The starting design was an antibody Fv modelled against a GFA family protein from Sphingomonas, with loops from both chains resting on a largely loop-built surface.

Target sequence: MTGGSCHCGTVRFTVPAPPVEVTECHCSICTKLGSLCCYYPPDQFAITQGEAELSIYQWGDRLLDFRFCSRCSAMIGWRIHPGLEEECYPGRVGAKVGVNARLIDGIDARTLPRRVIDGPPD

Starting design: VH: EVQLLESGGGLVQPGGSLRLSCAASGFDFLRRDMSWVRQAPGKGLEWVSAIKGMSGRTYYADSVKGRFTISRDNSKNTLYLQMNSLRAEDTAVYYCAKLLLLSGFPTFWGQGTLVTVSS VL: DIVMTQSPDSLAVSLGERATINCKSSQSLYDDWEELDALAWYQQKPGQPPKLLIYWASNRESGVPDRFSGSGSGTDFTLTISSLQAEDVAVYYCQQASKKPLTFGQGTKVEIK

In silico complex, binder last:
Amino acid sequence: MTGGSCHCGTVRFTVPAPPVEVTECHCSICTKLGSLCCYYPPDQFAITQGEAELSIYQWGDRLLDFRFCSRCSAMIGWRIHPGLEEECYPGRVGAKVGVNARLIDGIDARTLPRRVIDGPPD
Amino acid sequence: EVQLLESGGGLVQPGGSLRLSCAASGFDFLRRDMSWVRQAPGKGLEWVSAIKGMSGRTYYADSVKGRFTISRDNSKNTLYLQMNSLRAEDTAVYYCAKLLLLSGFPTFWGQGTLVTVSS
Amino acid sequence: DIVMTQSPDSLAVSLGERATINCKSSQSLYDDWEELDALAWYQQKPGQPPKLLIYWASNRESGVPDRFSGSGSGTDFTLTISSLQAEDVAVYYCQQASKKPLTFGQGTKVEIK
């Protein structure tokens, strides 16, 4: 298990292992965030502290919750909005959550192999 | 249980207009992208138009752009297709379709409504 | 526009035998974000609307029998019916959802030999 946190320490999380690759998404949201994403199965990502202190941002069709620390504004990641999981990934085991690799302990996400994608249009 | 019930088809002269309706139930219509797909008699499937759920952004095939308008009334769970300046080549069964979230795949199709454009 | 080409146009197969339908796209259908190919297969029986069989190239829709499977990637895709049943007589369409306008193959008619 590998930990991660926002800048102020209010929100903490775990993932099963540090990522070996990061994704730089060029969609309109991710460009503004400057995030470097990695992905995990939803059952392998856990907020261990500060879940009530998360703020949510949605855009477009509001299918994803982009989650931020409400105190320091660090972007934690995104998930499928609760209740839409089966509609977005019907019959698929291993739907994913996005995690901001910049927040993961013990790594420098900037030095990992980087995949660049255009991402979904607005 | 998902239901899509199209109506408004019929016989119309070239240059005329029709409005198709699709009454939706059994799913979260507000967030769901919707589409019209048509099939001319004895022919294959042709995508006509799509509308995003909450954003309401619309998309059209070149063959109908400027003549057809897709819209939705989320308070009535109803999708519409306003068809103006109809041509003989618009003759088809028009299907209302619910799309998979995060993609453009029709996952459920209505029974269709026939539009016949002839003199 | 992405052109979707199916082969064959028609296919006659004996009951219980394998039916194979190919679909080729004029451009790659790979979606970098989903890490999946934006390709679906539909079945249409006479007088009925199309029914979704396979989405994201290989994922079977709920309620679709196990004898239906999809495979392939990039520009080359295959629908396989491992043991054809009488109720599988229909026209089958592939469809890309990579770019608008969304486009369908011309269809493949499957019949009992």
């Amino acid at each position: 298990m590998t930990g991660g946190s926002c800048h102020c320490g209010t929100v903490r999380f775990t993932v099963p292992a540090p990522p070996v690759e990061v994704t730089e998404c060029h969609c309109s949201i991710c460009t503004k965030l400057g995030s470097l994403c990695c992905y995990y199965p939803p059952d392998q990502f856990a907020i261990t502290q500060g879940e009530a202190e998360l703020s949510i941002y949605q855009w477009g069709d509001r299918l994803l919750d982009f989650r931020f620390c409400s105190r320091c504004s660090a972007m934690i990641g995104w998930r499928i909005h609760p209740g839409l999981e089966e509609e977005c990934y019907p019959g698929r085991v291993g739907a994913k959550v996005g995690v901001n690799a910049r927040l993961i302990d013990g790594i420098d996400a900037r030095t990992l192999p980087r995949r660049v994608i255009d991402g979904p249009p607005d | 249980e998902v239901q899509l019930l199209e109506s408004g088809g019929g016989l119309v002269q070239p240059g005329g207009s029709l409005r198709l309706s699709c009454a939706a139930s059994g799913f979260d219509f507000l967030r769901r992208d919707m589409s019209w797909v048509r099939q001319a008699p004895g022919k294959g499937l042709e995508w006509v138009s799509a509308i995003k759920g909450m954003s309401g952004r619309t998309y059209y095939a070149d063959s109908v752009k400027g003549r057809f308008t897709i819209s939705r009334d989320n308070s009535k769970n109803t999708l519409y297709l306003q068809m103006n300046s109809l041509r003989a080549e618009d003759t088809a069964v028009y299907y209302c379709a619910k799309l998979l979230l995060l993609s453009g795949f029709p996952t459920f199709w209505g029974q269709g409504t026939l539009v016949t454009v002839s003199s | 526009d992405i052109v979707m080409t199916q082969s064959p146009d028609s296919l006659a197969v004996s009951l219980g035998e394998r039916a194979t339908i190919n679909c080729k796209s004029s451009q790659s259908l790979y979606d970098d974000w989903e890490e999946l190919d934006a390709l679906a297969w539909y079945q249409q029986k006479p007088g009925q609307p199309p029914k979704l069989l396979i989405y994201w190239a290989s994922n079977r829709e709920s309620g679709v029998p196990d004898r239906f499977s999809g495979s392939g990637s990039g520009t080359d895709f295959t629908l396989t019916i491992s043991s054809l049943q009488a109720e599988d007589v229909a026209v089958y369409y592939c469809q890309q959802a990579s770019k608008k306008p969304l486009t369908f193959g011309q269809g493949t008619k499957v019949e009992i030999k």

Residues are numbered sequentially along each chain, not by an antibody scheme. All structures and rankings here were computed, and no affinity was measured. Heavy-chain CDR-H1 and CDR-H2 lay beside the target's Asp61, Arg62, Leu84 and Glu87, while CDR-H3 covered its Leu63 and the stretch from Glu87 to Pro90. Light-chain CDR-L1 reached target Trp78, Arg115, Ile117 and Pro120.

The first mutant carried heavy-chain G53D, at a CDR-H2 glycine that only grazed target Asp61. It ranked worse than the starting design and could not be placed reliably. A new carboxylate beside Asp61 may have been repelled, or the loop may have needed glycine's flexibility.

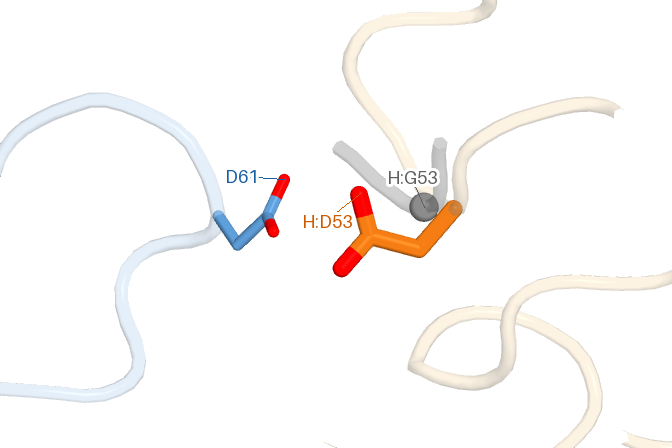
Heavy-chain G53D near target Asp61, with the old side chain in gray, the new one in orange and target residues in blue. In every panel, a dashed line is a polar contact in that particular model; only those that persist from model to model count as bonds in the text.

Heavy-chain L101E was combined with light-chain W33Q and L36S. Leu101 had rested against target Leu63, Glu87 and Cys88. Trp33 had covered target Trp78, Ile117 and Pro120 and made a backbone hydrogen bond to Lys96, while Leu36 had no persistent contact. The modelled interaction got weaker, and no dependable pose emerged. Polar replacements probably suited these largely hydrophobic patches poorly, although no single edit could be blamed.

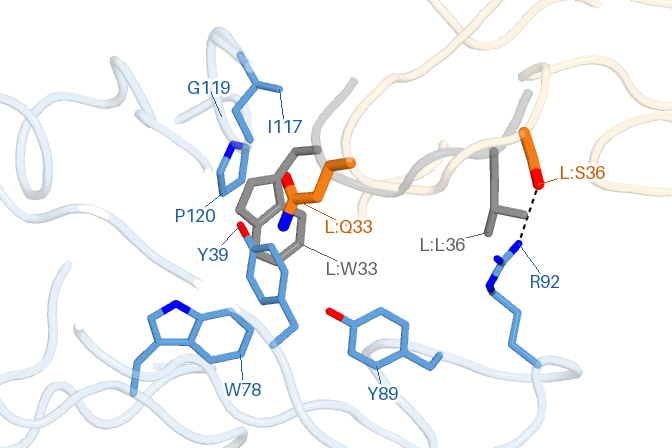
Light-chain W33Q and L36S, with target residues including Trp78, Ile117 and Pro120.

In CDR-H1, heavy-chain R31F and R32K replaced arginines that had, respectively, touched target Leu84 and formed a salt bridge with Glu87. The ranking was essentially unchanged, and the starting design was retained. Phe31 found no lasting partner and Lys32 simply leaned on Glu87, but heavy-chain Lys98 gained a salt bridge to that glutamate, perhaps compensating.

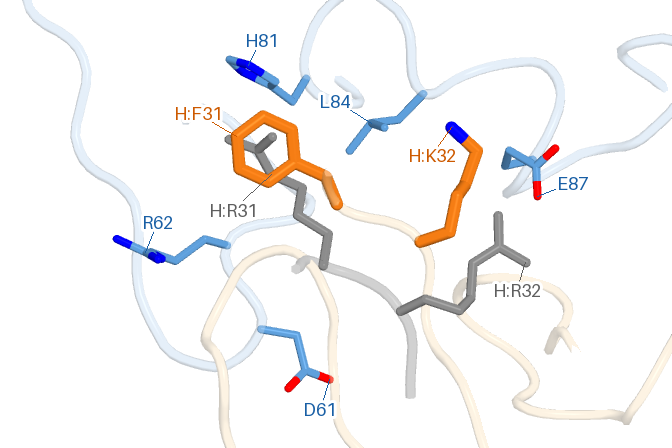
Heavy-chain R31F and R32K, with target residues including Arg62, Leu84 and Glu87.

Another mutant joined heavy-chain D33N and L102S with light-chain W33I. Asp33 had sat near the like-charged target Asp61, Leu102 against Leu63, Cys88 and Tyr89, and Trp33 on the patch around Trp78. This combination ranked worse, with an uncertain pose. Shrinking two hydrophobic side chains plausibly cost packing, and the effect of neutralising Asp33 could not be separated out.

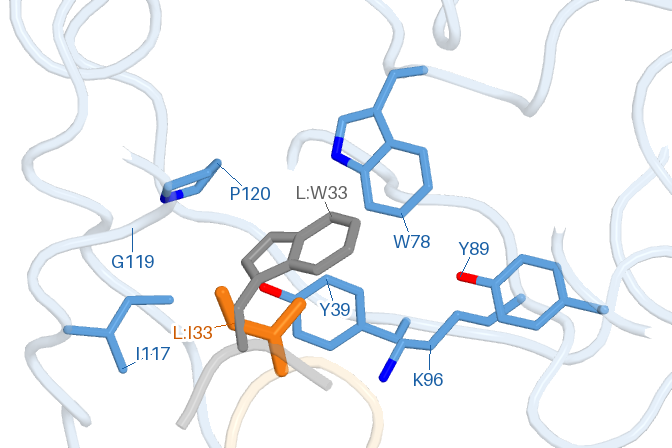
Light-chain W33I, with target residues including Trp78, Lys96, Ile117 and Pro120.

Heavy-chain R31M, R57H and L101N altered the contact with target Leu84, a glancing approach to Asp122, and the packing on Leu63, Glu87 and Cys88, respectively. The predicted interaction weakened, and the model settled on no clear placement. As with L101E, a polar group at position 101 was a possible cause, though again other edits accompanied it.

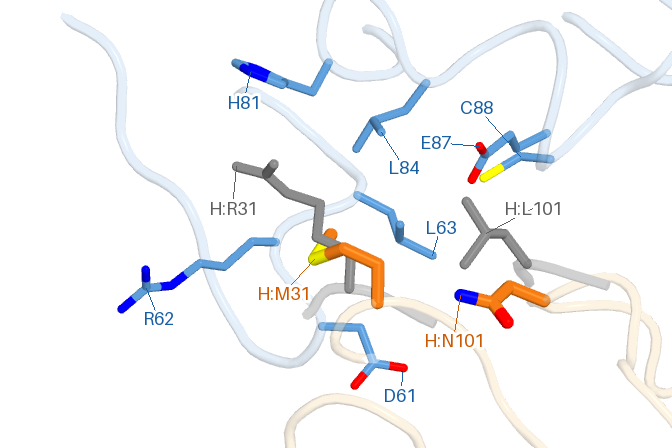
Heavy-chain R31M and L101N, with target residues including Leu63, Leu84, Glu87 and Cys88.

Heavy-chain M54W changed a CDR-H2 methionine lying against target Asp61 and Arg62. The mutant ranked better and became the running best. Trp54 touched the same residues, so the gain probably came from a broader, more rigid surface laid against this loop.

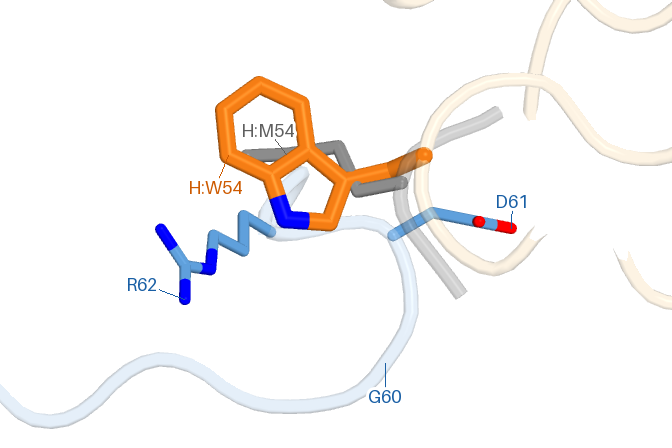
Heavy-chain M54W beside target Gly60, Asp61 and Arg62.

Heavy-chain R31Y, L101P and L102F were added to that design. Arg31 had by then been touching target Leu84 and hydrogen-bonding to the Arg62 backbone, while the two CDR-H3 leucines covered Leu63 and Glu87 through Tyr89. The modelled interaction got much stronger, and all three edits were carried forward. Tyr31 lay against target Asp61 and Arg62, hydrogen-bonding to the latter. Pro101 kept the leucine's partners, and Phe102 additionally reached Leu64. Heavy-chain Trp54 exchanged Arg62 for Trp59 and Gly60 and gained a backbone hydrogen bond to Asp61. Fuller hydrophobic packing and a stiffer CDR-H3 were plausible reasons, but the credit belonged to the set.

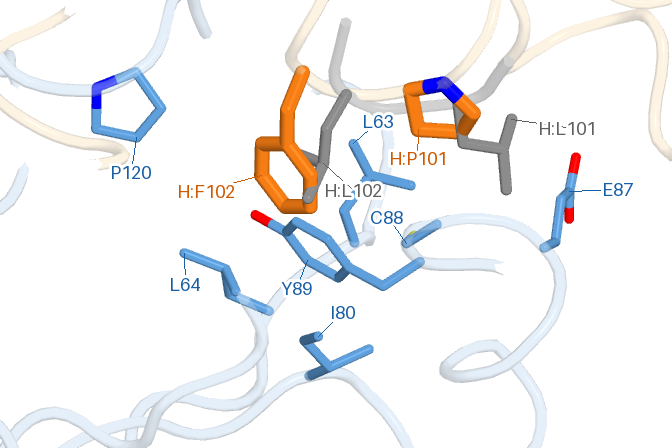
Heavy-chain L102F and L101P, with target residues including Leu63, Leu64, Cys88 and Tyr89.

Heavy-chain K52R, W54L and L100I came next. Lys52, initially salt-bridged to target Asp61, now only brushed it and Asp122. Trp54 lay along target Trp59 to Asp61, and Leu100 touched Pro90. The mutant ranked far worse than the running best and lacked a credible pose. Losing the indole could have contributed, given the gain from M54W, but so could either of the other edits.

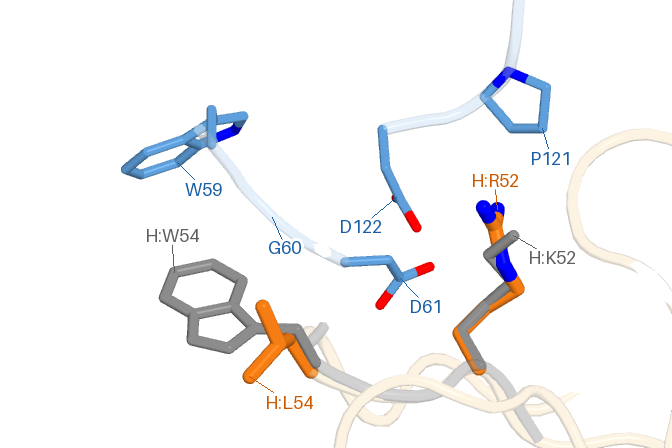
Heavy-chain W54L and K52R, laid onto the earlier design's pose, with target residues including Trp59, Asp61 and Asp122.

K52R was also paired with R32F in the heavy chain, replacing the lysine at the edge of target Asp61 and the arginine salt-bridged to Glu87. A much weaker interaction was predicted. Phe32 still touched Glu87 but could not pair with its charge. Arg52 formed a salt bridge to Asp61 and a hydrogen bond to the Asp122 backbone, yet heavy-chain Tyr31 lost Asp61 and Trp54 lost Trp59 and Gly60. The new polar contacts apparently did not make up for these losses.

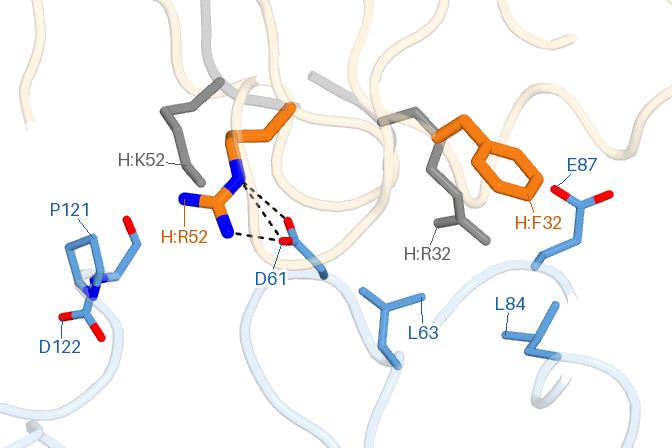
Heavy-chain R32F and K52R, with target residues including Asp61, Glu87 and Asp122.

Heavy-chain K52M, made alone, removed the charge from that lysine near target Asp61 and Asp122. It ranked far worse and yielded no trustworthy pose. Such light contacts did not explain so large a loss. Lysine may have offset the surrounding acids, including heavy-chain Asp33, although the arginine mutants gave no sign that any positive residue would do.

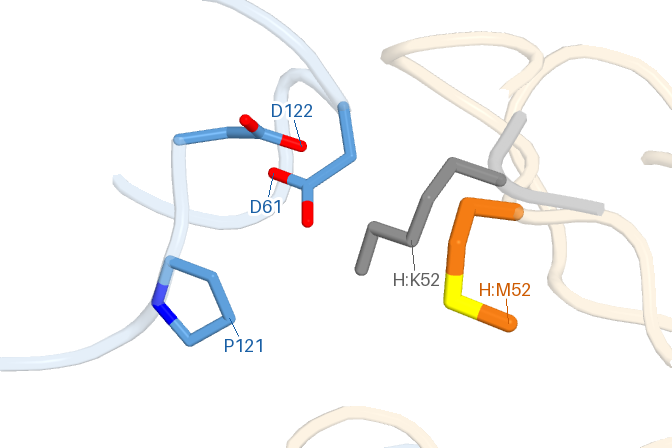
Heavy-chain K52M near target Asp61, Pro121 and Asp122.

Heavy-chain S55K, at a serine with no regular target contact, was combined with light-chain Y55N. That framework tyrosine had lain against target Tyr89 and Pro90 and hydrogen-bonded to the Pro90 backbone. The modelled interaction got weaker. Lys55 merely skimmed Trp59 and Asn55 scarcely reached Pro90, although light-chain Asn59 took up a bond to its backbone. Heavy-chain Trp54 also lost Trp59 and its bond to Asp61, so either the missing ring or a disturbed CDR-H2 could have been responsible.

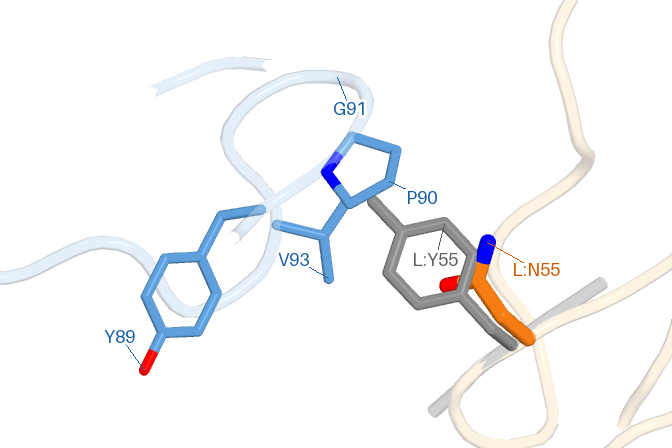
Light-chain Y55N beside target Tyr89, Pro90, Gly91 and Val93.

Heavy-chain D33A removed the carboxylate that sat close to target Asp61. The ranking fell sharply. Ala33 hardly touched Asp61, heavy-chain Tyr31 lost that residue, and Trp54 slid from Gly60 toward Arg62, giving up its backbone bond. New hydrogen bonds from heavy-chain Gly53 and Tyr59 did not compensate. Despite the apparent repulsion, Asp33 may have held the neighbouring loops in a favourable arrangement.

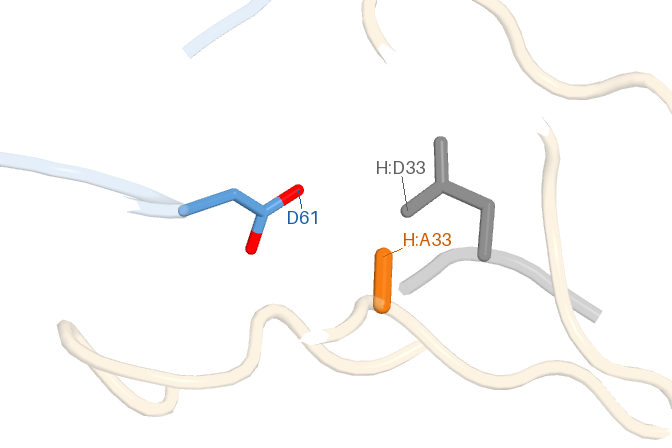
Heavy-chain D33A beside target Asp61.

Heavy-chain L30K and L100R replaced one leucine without a stable contact and another resting on target Pro90. This mutant ranked better and became the running best. Lys30 just reached target Asp61, and Arg100 kept the Pro90 contact. Elsewhere, heavy-chain Phe102 gained Ile80 and light-chain Glu34 formed a salt bridge with Lys96, while light-chain Trp33 lost Gly119. Added positive charge may have suited the acidic surface, though neither edited residue made a salt bridge or was tested alone.

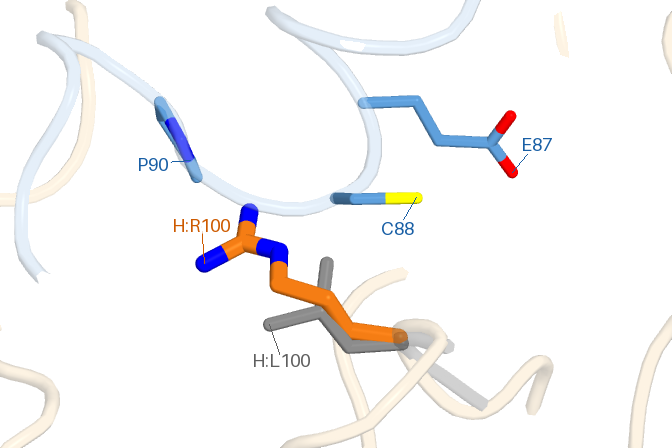
Heavy-chain L100R near target Glu87, Cys88 and Pro90.

Heavy-chain R32F was then tried with F102L. Arg32 had been paired with target Glu87, and Phe102 had been seated among Leu63, Leu64, Ile80, Cys88 and Tyr89. The result ranked worse. Phe32 touched Glu87 without a salt bridge, and Leu102 fell short of Leu64 and Ile80. Heavy-chain Lys52 regained its salt bridge to Asp61, but Tyr31 and Trp54 shifted much as they had with D33A. Both the lost charge pair and the shallower packing probably mattered.

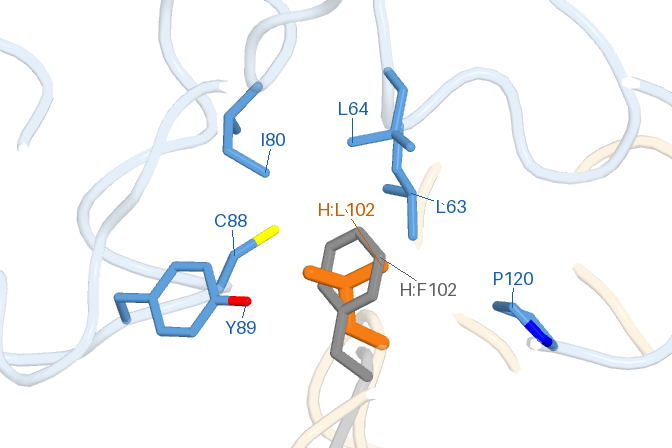
Heavy-chain F102L, with target residues including Leu63, Leu64, Ile80 and Tyr89.

Heavy-chain K98R changed a CDR-H3 lysine that formed a salt bridge with target Glu87. The predicted interaction became much weaker, and the pose was unresolved. Because the charge was preserved, the bulkier guanidinium group may have fitted poorly at the base of the loop.

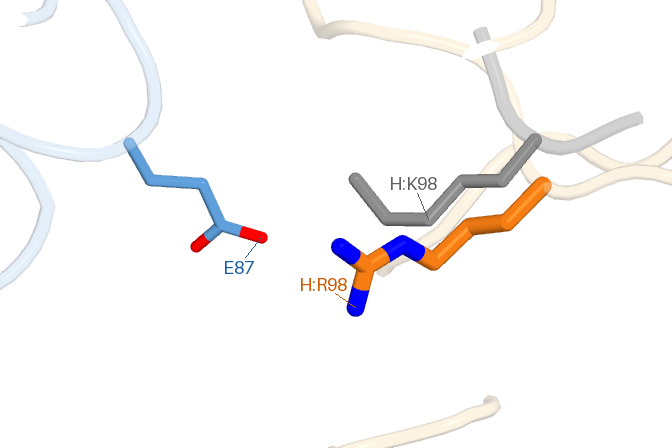
Heavy-chain K98R beside target Glu87.

The overall best design carried heavy-chain L30K, R31Y, M54W, L100R, L101P and L102F, with the light chain unchanged. It ranked far better than the start, and its interface was predicted with confidence.

Final design: VH: EVQLLESGGGLVQPGGSLRLSCAASGFDFKYRDMSWVRQAPGKGLEWVSAIKGWSGRTYYADSVKGRFTISRDNSKNTLYLQMNSLRAEDTAVYYCAKLRPFSGFPTFWGQGTLVTVSS VL: DIVMTQSPDSLAVSLGERATINCKSSQSLYDDWEELDALAWYQQKPGQPPKLLIYWASNRESGVPDRFSGSGSGTDFTLTISSLQAEDVAVYYCQQASKKPLTFGQGTKVEIK

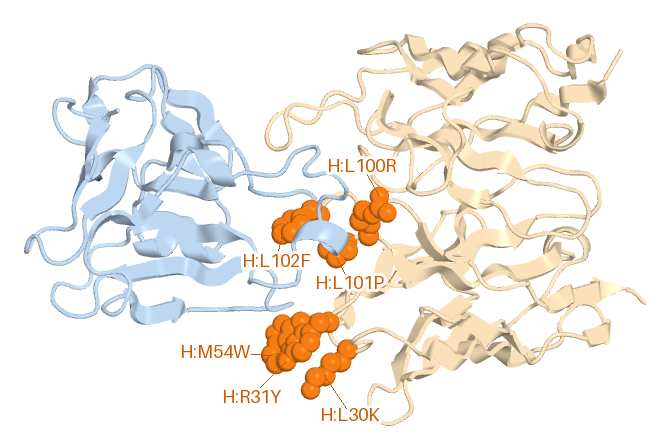
The final complex, with the target in pale blue, the binder in pale orange and side chains that differ from the start as orange spheres.

Overall, the predictions favoured aromatic side chains at heavy-chain 54 and 31 against the target's Gly60 to Arg62 loop, and nonpolar Pro101 and Phe102 over its patch around Leu63, Cys88 and Tyr89. They favoured heavy-chain Arg32 and Lys98 facing target Glu87, with Asp33 and Lys52 retained near Asp61 and, more tentatively, positive residues at 30 and 100. In the light chain, the preferred designs kept Trp33 on target Trp78, Ile117 and Pro120, Tyr55 on Pro90, and Glu34 and Glu35 opposite Lys96 and Arg115. Single edits gave the clearest evidence, supporting Trp54 and arguing against heavy-chain Asp53, Met52, Ala33 and Arg98. Combined edits further suggested avoiding small or polar replacements on the hydrophobic patches, and changes that displaced heavy-chain Tyr31 and Trp54, even when they brought a new salt bridge.